Engineer: The target is subunit Rpo11 of the DNA-directed RNA polymerase from a Candidatus Aenigmatarchaeota archaeon: MELKKLEDTGKRLIAEFGEETIAFANMVKDKLWEDPSVKEAATIMEHPYLSKPKILVDVSRGSPQAALEKAAEKLSDEAKEFADKFKDALKK

The starting binder is an antibody Fv: VH: EVQLVESGGGLVQPGGSLRLSCAASGFTDTPGSMHWVRQAPGKGLEWVAYINLRGGYTSYADSVKGRFTISADTSKNTAYLQMNSLRAEDTAVYYCARVDYVYAITLAYWGQGTLVTVSS VL: DIQMTQSPSSLSASVGDRVTITCRASQSIYFLLAWYQQKPGKAPKLLIYSASNLYSGVPSRFSGSRSGTDFTLTISSLQPEDFATYYCQQGYFGDTPGTFGQGTKVEIK

A model of the two together, with the target as the first chain:
Amino acid sequence: MELKKLEDTGKRLIAEFGEETIAFANMVKDKLWEDPSVKEAATIMEHPYLSKPKILVDVSRGSPQAALEKAAEKLSDEAKEFADKFKDALKK
Amino acid sequence: EVQLVESGGGLVQPGGSLRLSCAASGFTDTPGSMHWVRQAPGKGLEWVAYINLRGGYTSYADSVKGRFTISADTSKNTAYLQMNSLRAEDTAVYYCARVDYVYAITLAYWGQGTLVTVSS
Amino acid sequence: DIQMTQSPSSLSASVGDRVTITCRASQSIYFLLAWYQQKPGKAPKLLIYSASNLYSGVPSRFSGSRSGTDFTLTISSLQPEDFATYYCQQGYFGDTPGTFGQGTKVEIK
């Protein structure tokens, strides 16, 4: 996953995903909203076919980077849990 | 069937106070921000204030800082604008509006507006 | 603070005309610009988000474009229901309040 910073004020980050889809960006956004430090989170797409998806993160405390790291970690944990459950279901 | 309904507008003397309400219904997504935008008669739109409905963070236009307070009661799906020390230039239709984060940070949902008239 | 300079302030046009309205931001706002339509006595309606994307239910005769800090709303073939006032708004929220352009009134010629 590649992220390009478009703005970083210490409290607001706007970043662009390199190869990921809007669906992935939305998954990250939804995890950010679970974080009580997050004031706003949004996914942004200038053009549905010609632009890359972007994510906006505003925080009330800490940093947007820390909030993104926690969101990514939570997504990774959920993906691992799904994989383990899927393996178990297929053995039967 | 998302709906925003403003109320609380009316006639008030300079220096007086009013409290506007914005009741929201039909939203099924995670709470976002709520905005107040006003329009003086014959004039353009002016952003006034917003609140993050989750954490309660607020921001105000310079023209209203120190006089207006935005708040919310999430149990009632209602945002409020407390307007104190009103001036003639505060005369406007006040709209509440809500961001649709599926479509970036834009005001996708608007109420019908409530008129505030500040006159001697 | 970010200034949004909208032009023209008004224009007269006939049904079927191509209409172009512009907004210029005083600094970079990336693509975080929205266009709204407002008819007398009514609330604004969102037309375009993120500079160029049509909001749900908006007719395809409306389009938006961006070149740097210059943003354009185009109506390819004006219809009777399009006579209204149009506003741009920068969506660069947070500690910086969202700013509207002054509006463009589109009138019947």

Where does it sit?

Analyst: The heavy chain meets target Trp33 and Glu34 on a helix, and Lys39 to Ala42 on a strand. The light chain covers mainly target Ile44 to Glu46 and the area around Glu7. Numbering runs sequentially along each chain. Every structure and outcome here is a model's prediction, untested by experiment.

Engineer: Take heavy Thr30→Trp + light Phe31→Asn + light Asn53→Tyr. Thr30 rests on target Trp33, Phe31 on Ile44, Glu46 and Lys54, and Asn53 hydrogen-bonds to the Met45 and Glu46 backbone. Does this hurt or help?

Analyst: Neither, by prediction, so the start remains the running best. Heavy Trp30 finds no steady partner, light Asn31 hydrogen-bonds to target Glu46, and light Tyr53 lies against Glu46 and His47. Gains and losses may cancel.

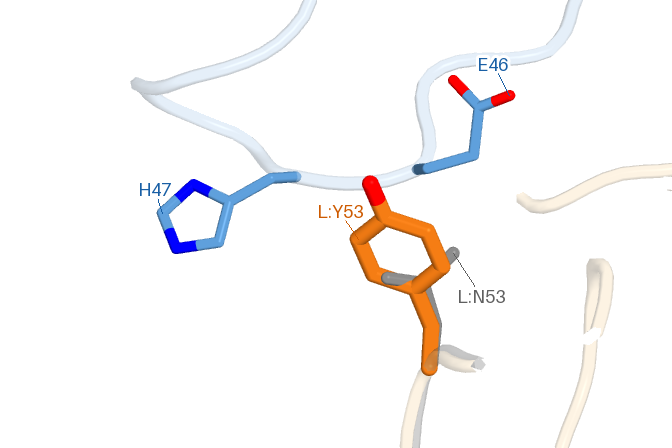
Light Asn53→Tyr by target Glu46 and His47, with the old binder laid onto the new pose, the old side chain gray, the new orange and target residues blue. Each close-up shows one of several predicted models, with close polar atoms joined by dashes; some don't hold up in repeat predictions, and the text doesn't count them.

Engineer: In light Phe31→Trp + Asn53→Gly + Tyr92→Val, the added position, Tyr92, grazes target Arg12. My colleague thinks this mutant binds more poorly. True?

Analyst: Yes, the prediction agrees. No reliable pose emerges, so contacts cannot identify a culprit.

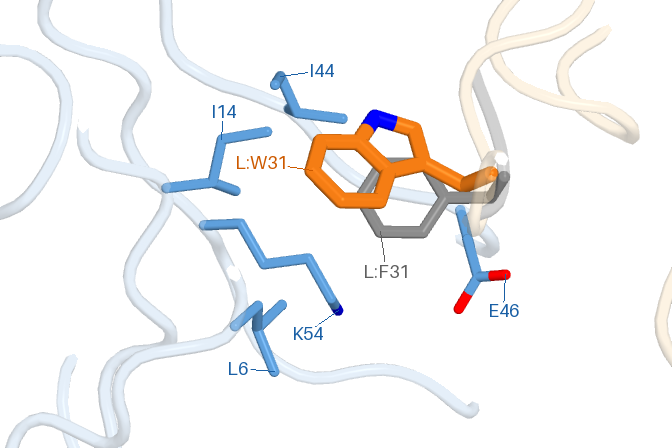
Light Phe31→Trp, laid onto the earlier pose, near target Ile44, Glu46 and Lys54.

Engineer: Does heavy Thr30→Lys, at that Trp33 contact, outperform the running best?

Analyst: No, they are predicted to perform alike. Lys30 forms a salt bridge with target Glu34 but sits near Lys31, whose positive charge may offset it.

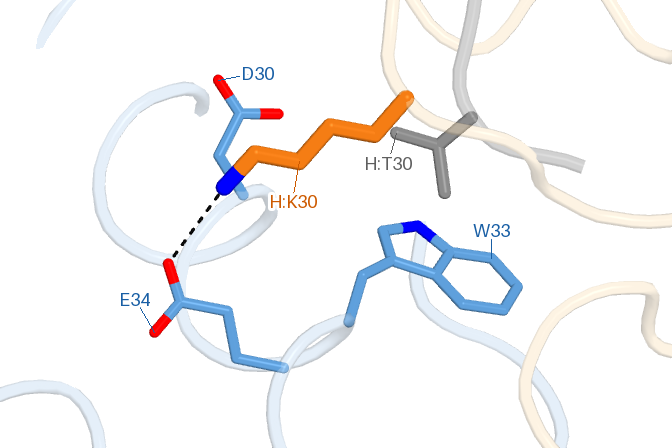
Heavy Thr30→Lys near target Asp30, Trp33 and Glu34.

Engineer: Light Tyr30 lies against target Leu6, Glu7 and Ile14 and hydrogen-bonds to the Leu6 backbone. Does Tyr30→Asp hurt or help?

Analyst: Neither, in the model. Asp30 only brushes Ile14, which suggests the ring's contacts contribute little here.

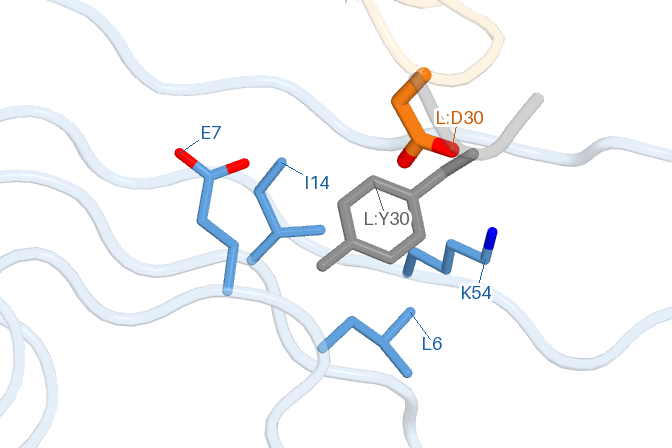
Light Tyr30→Asp near target Leu6, Glu7 and Ile14.

Engineer: Consider heavy Ser33→Tyr + heavy Tyr57→Gln + light Phe93→Val. Ser33 grazes target Glu40, Tyr57 leans on Lys39, and Phe93 skims Arg12 and Glu40. Is my colleague right to expect poorer binding?

Analyst: Yes, predicted binding is weaker, with no dependable pose. Crowding by the new tyrosine or loss of either old ring could be responsible.

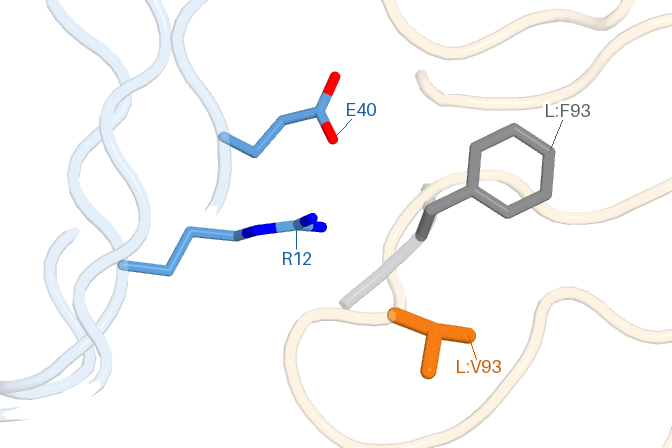
Light Phe93→Val near target Arg12 and Glu40.

Engineer: Light Phe31 covers target Ile44, Glu46 and Lys54, and light Ser52 hydrogen-bonds to the Glu46 backbone. Does Phe31→Trp + Ser52→Gly outperform the running best?

Analyst: No, the prediction has them level. Trp31 keeps those partners and adds a hydrogen bond to Glu46, while Gly52 loses contact. Tryptophan can evidently fit there.

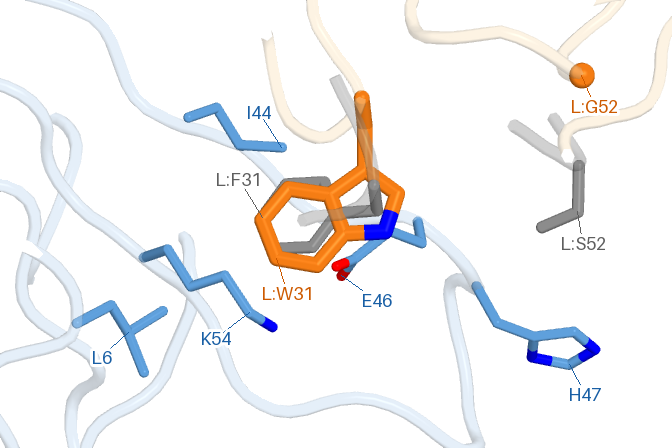
Light Phe31→Trp + Ser52→Gly near target Ile44, Glu46, His47 and Lys54.

Engineer: Does light Ser52→His alone, replacing that backbone-bonded serine, hurt or help?

Analyst: It helps predicted binding and becomes the running best. His52 hydrogen-bonds to target Glu46 and lies against Glu46 and His47, while light Phe31 gains Met45 and light Asn53 gains Pro48. A polar ring probably suits this loop because it can both bond and cover surface.

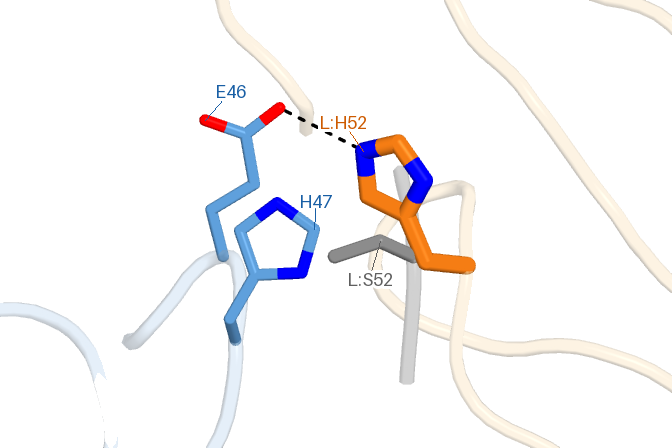
Light Ser52→His beside target Glu46 and His47.

Engineer: Light Phe31 now touches target Ile44, Met45, Glu46 and Lys54. My colleague expects Phe31→Ile to bind more poorly. Does it?

Analyst: No, computed binding is comparable, and the running best stands. Ile31 keeps Ile44 and Glu46. Light His52 and Arg66 lose their bonds to Glu46, but heavy Tyr101 gains a backbone bond with target Thr43, perhaps compensating.

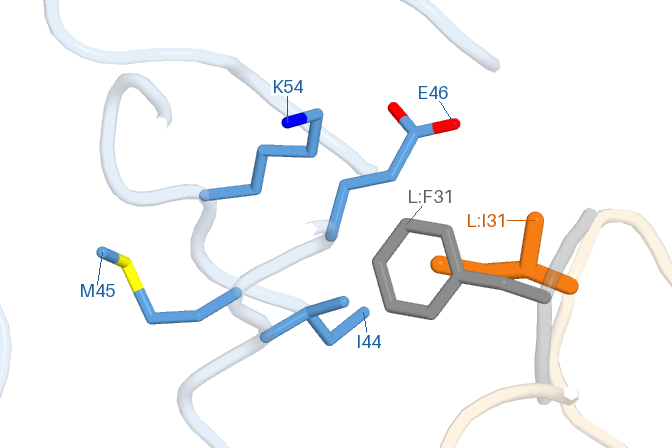
Light Phe31→Ile near target Ile44, Met45, Glu46 and Lys54.

Engineer: Heavy Asn52 currently touches target Trp33 and hydrogen-bonds to the Val38 backbone; light Thr96 has no steady partner. Does heavy Asn52→Gln + light Thr96→Pro outperform the running best?

Analyst: Yes, by a wide predicted margin, and both edits carry forward. Gln52 lies against target Lys39 and bonds to its backbone, and heavy Gly55 gains a backbone bond with Trp33. The longer amide may reach the strand better. Pro96 makes no steady contact but could stiffen its loop, so neither edit gets sole credit.

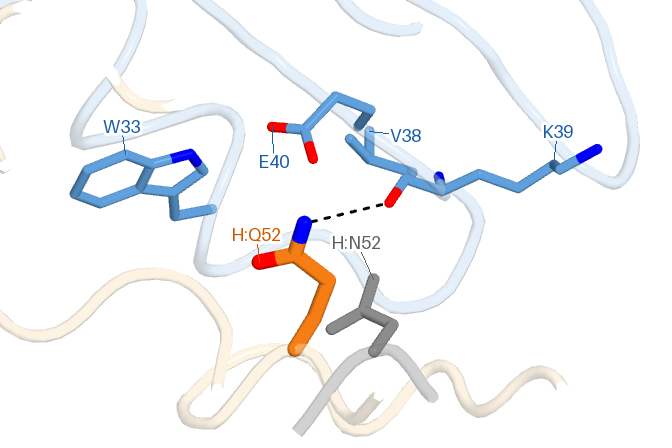
Heavy Asn52→Gln near target Trp33, Val38, Lys39 and Glu40.

Engineer: Heavy Tyr103 rests on target Ile22, and light Gly94 skims Arg12 and Asp58. Does heavy Tyr103→Asp + light Gly94→Ser hurt or help?

Analyst: It hurts, in the prediction. Asp103 merely brushes target Ala42 to Ile44, and Ser94 has no steady contact. Either edit could be the cause.

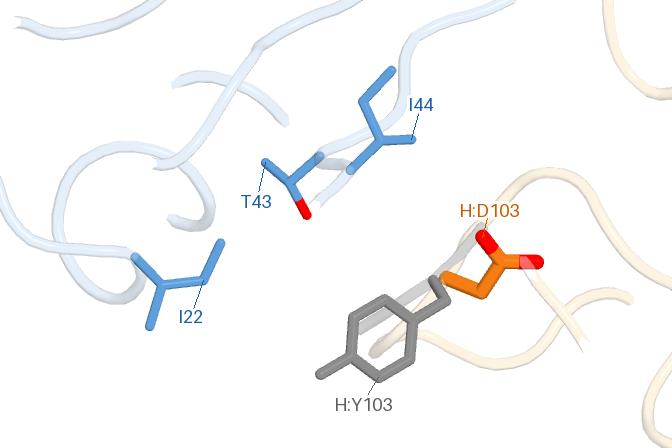
Heavy Tyr103→Asp near target Ile22, Thr43 and Ile44.

Engineer: Heavy Ala104 now sits against target Trp33, and light Phe31 still spans Ile44 to Glu46 and Lys54. Is heavy Ala104→Gly + light Phe31→Ile the poorer binder, as my colleague suspects?

Analyst: Yes, as modelled. Gly104 only grazes Thr43, and Ile31 keeps just Glu46. Heavy Gln52 also lets go of target Lys39, so the disturbance seems to spread.

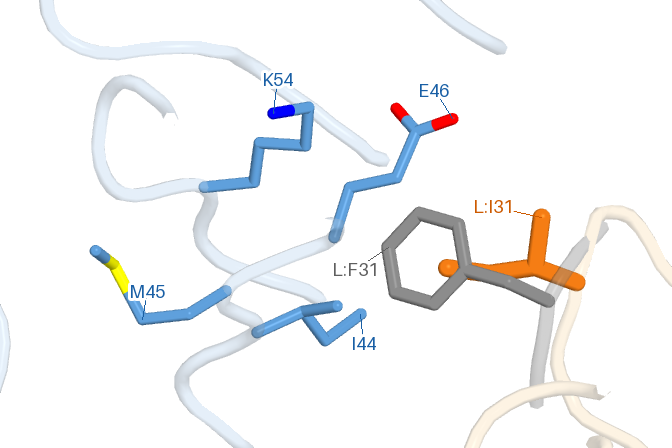
Light Phe31→Ile near target Ile44, Met45, Glu46 and Lys54.

Engineer: Does light Gly94→Ser alone, beside target Arg12 and Asp58, outperform the running best?

Analyst: No, it is predicted to underperform. Ser94 still skims Arg12, and so small a contact change explains little. The loop may need a backbone shape that glycine adopts more easily.

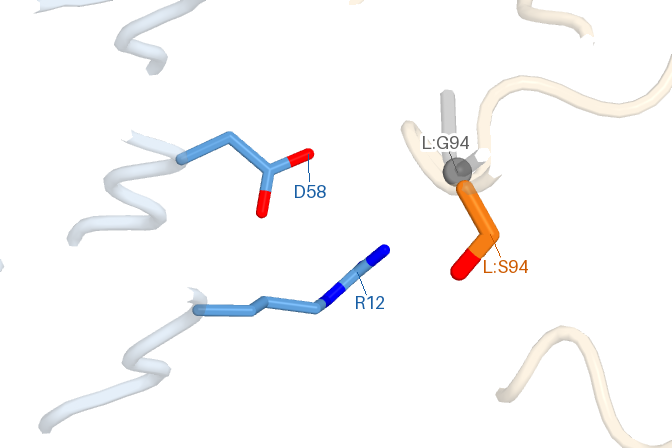
Light Gly94→Ser near target Arg12 and Asp58.

Engineer: And heavy Ala104→Gly alone, at the Trp33 contact: does it hurt or help?

Analyst: It hurts predicted binding badly. Gly104 just brushes target Thr43 and Ile44, and heavy Gln52 shifts from Lys39 to Trp33 and the Val38 backbone. In this version of the loop, the methyl group may hold the heavy chain in position.

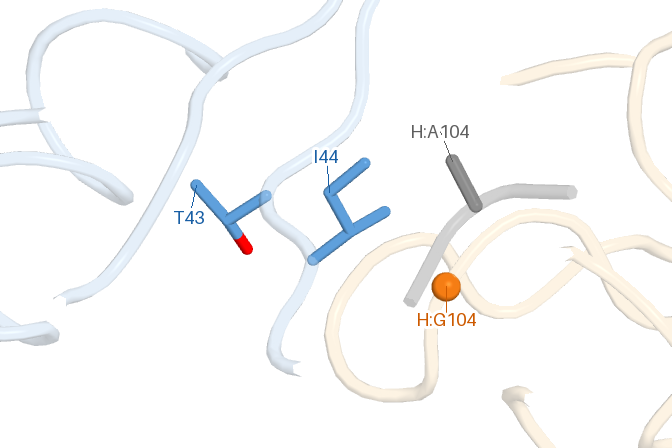
Heavy Ala104→Gly near target Thr43 and Ile44, with the old binder laid onto the new pose.

Engineer: Heavy Gln52 holds target Lys39, and light His52 holds Glu46 and His47. My colleague thinks reverting them, heavy Gln52→Asn + light His52→Ser, weakens binding. Is that so?

Analyst: Yes, the predicted loss is large. Asn52 returns to Trp33 and Val38, and Ser52 hardly reaches Glu46 or His47. Light Pro96 is still present, so it apparently cannot sustain the gains alone.

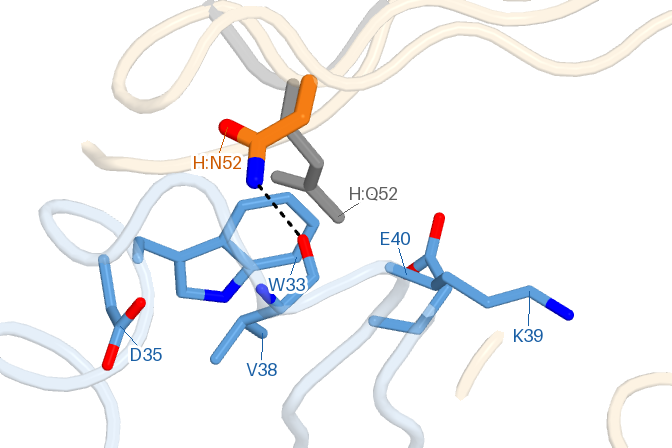
Heavy Gln52→Asn near target Trp33, Val38 and Lys39.

Engineer: Take heavy Tyr57→Gln + light Phe31→His + light Tyr92→Trp. Tyr57 leans on target Lys39 and Ser60, Phe31 on Ile44 and its neighbors, and Tyr92 on Arg12 and Glu7, hydrogen-bonding to the latter. Does it outperform the running best?

Analyst: No, it falls far short in the prediction and yields no trustworthy pose. Every mutant so far that replaces heavy Tyr57 or light Tyr92 loses its pose, though neither changes alone.

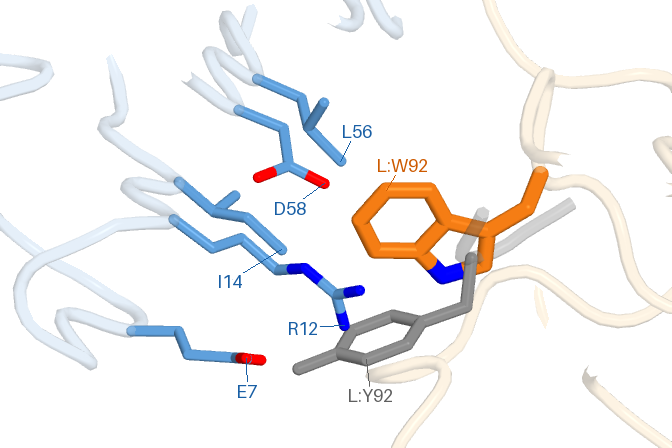
Light Tyr92→Trp near target Glu7, Arg12, Leu56 and Asp58.

Engineer: Consider heavy Tyr103→Asp + heavy Ala104→Gly + light Phe31→Ile. The old residues touch target Ile22, Trp33 and the Ile44 patch, respectively. Does it hurt or help?

Analyst: It helps predicted binding and becomes the running best. Asp103 makes a backbone-to-backbone hydrogen bond with target Thr43, Gly104 skims Lys29, Trp33, Glu40 and Ala41, and Ile31 covers Ile44 and Glu46. The other two edits lose ground as a pair, so Asp103 makes the difference in their company. Perhaps glycine lets the loop bend so that Asp103 can pair with the strand.

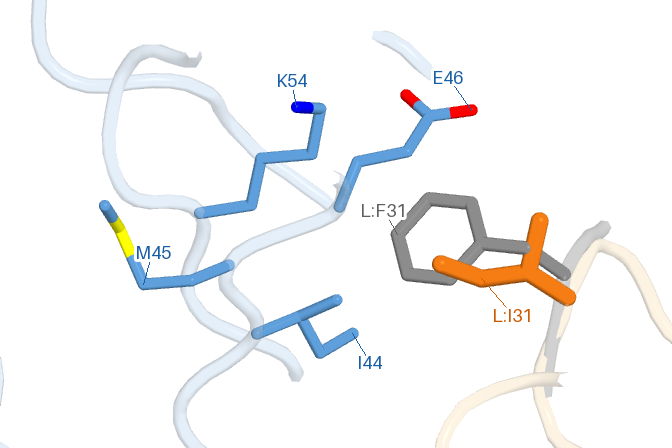
Light Phe31→Ile near target Ile44, Met45, Glu46 and Lys54.

Engineer: Which design is best overall?

Analyst: That one, with a confidently modelled interface and predicted binding far above the start's. It carries heavy Asn52→Gln + Tyr103→Asp + Ala104→Gly and light Phe31→Ile + Ser52→His + Thr96→Pro: VH: EVQLVESGGGLVQPGGSLRLSCAASGFTDTPGSMHWVRQAPGKGLEWVAYIQLRGGYTSYADSVKGRFTISADTSKNTAYLQMNSLRAEDTAVYYCARVDYVDGITLAYWGQGTLVTVSS VL: DIQMTQSPSSLSASVGDRVTITCRASQSIYILLAWYQQKPGKAPKLLIYSAHNLYSGVPSRFSGSRSGTDFTLTISSLQPEDFATYYCQQGYFGDPPGTFGQGTKVEIK

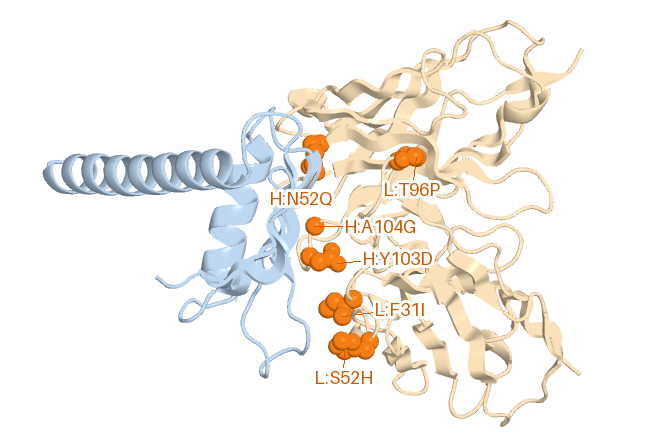
The final complex, target pale blue and binder pale orange, with side chains that differ from the start as orange spheres.

Engineer: What does this target want from a binder?

Analyst: The predictions favor hydrogen bonds to its exposed backbone: heavy Gly55 to target Trp33, heavy Gln52 and Tyr50 to Lys39, heavy Asp103 to Thr43, light Asn53 to Met45, and light His52 to Glu46. That means a long amide at heavy 52 and a polar ring at light 52.

Around those bonds, they favor hydrophobic cover for target Ile44 from light positions 30 to 32, with some latitude at 31. Aromatic rings lie against long target side chains: heavy Tyr101 on Lys29 and Trp33, heavy Tyr57 on Lys39, and light Tyr92 and Phe93 on Arg12. Heavy Arg54 supplies positive charge for target Asp30 and Glu34, though a lysine at heavy 30 brings no predicted gain.

They argue against serine in place of light Gly94 and, less directly, against replacing heavy Tyr57 or light Tyr92. They also disfavor heavy Gly104 while Tyr103 remains; it pays off only alongside heavy Asp103 and light Ile31, so those edits are best judged together.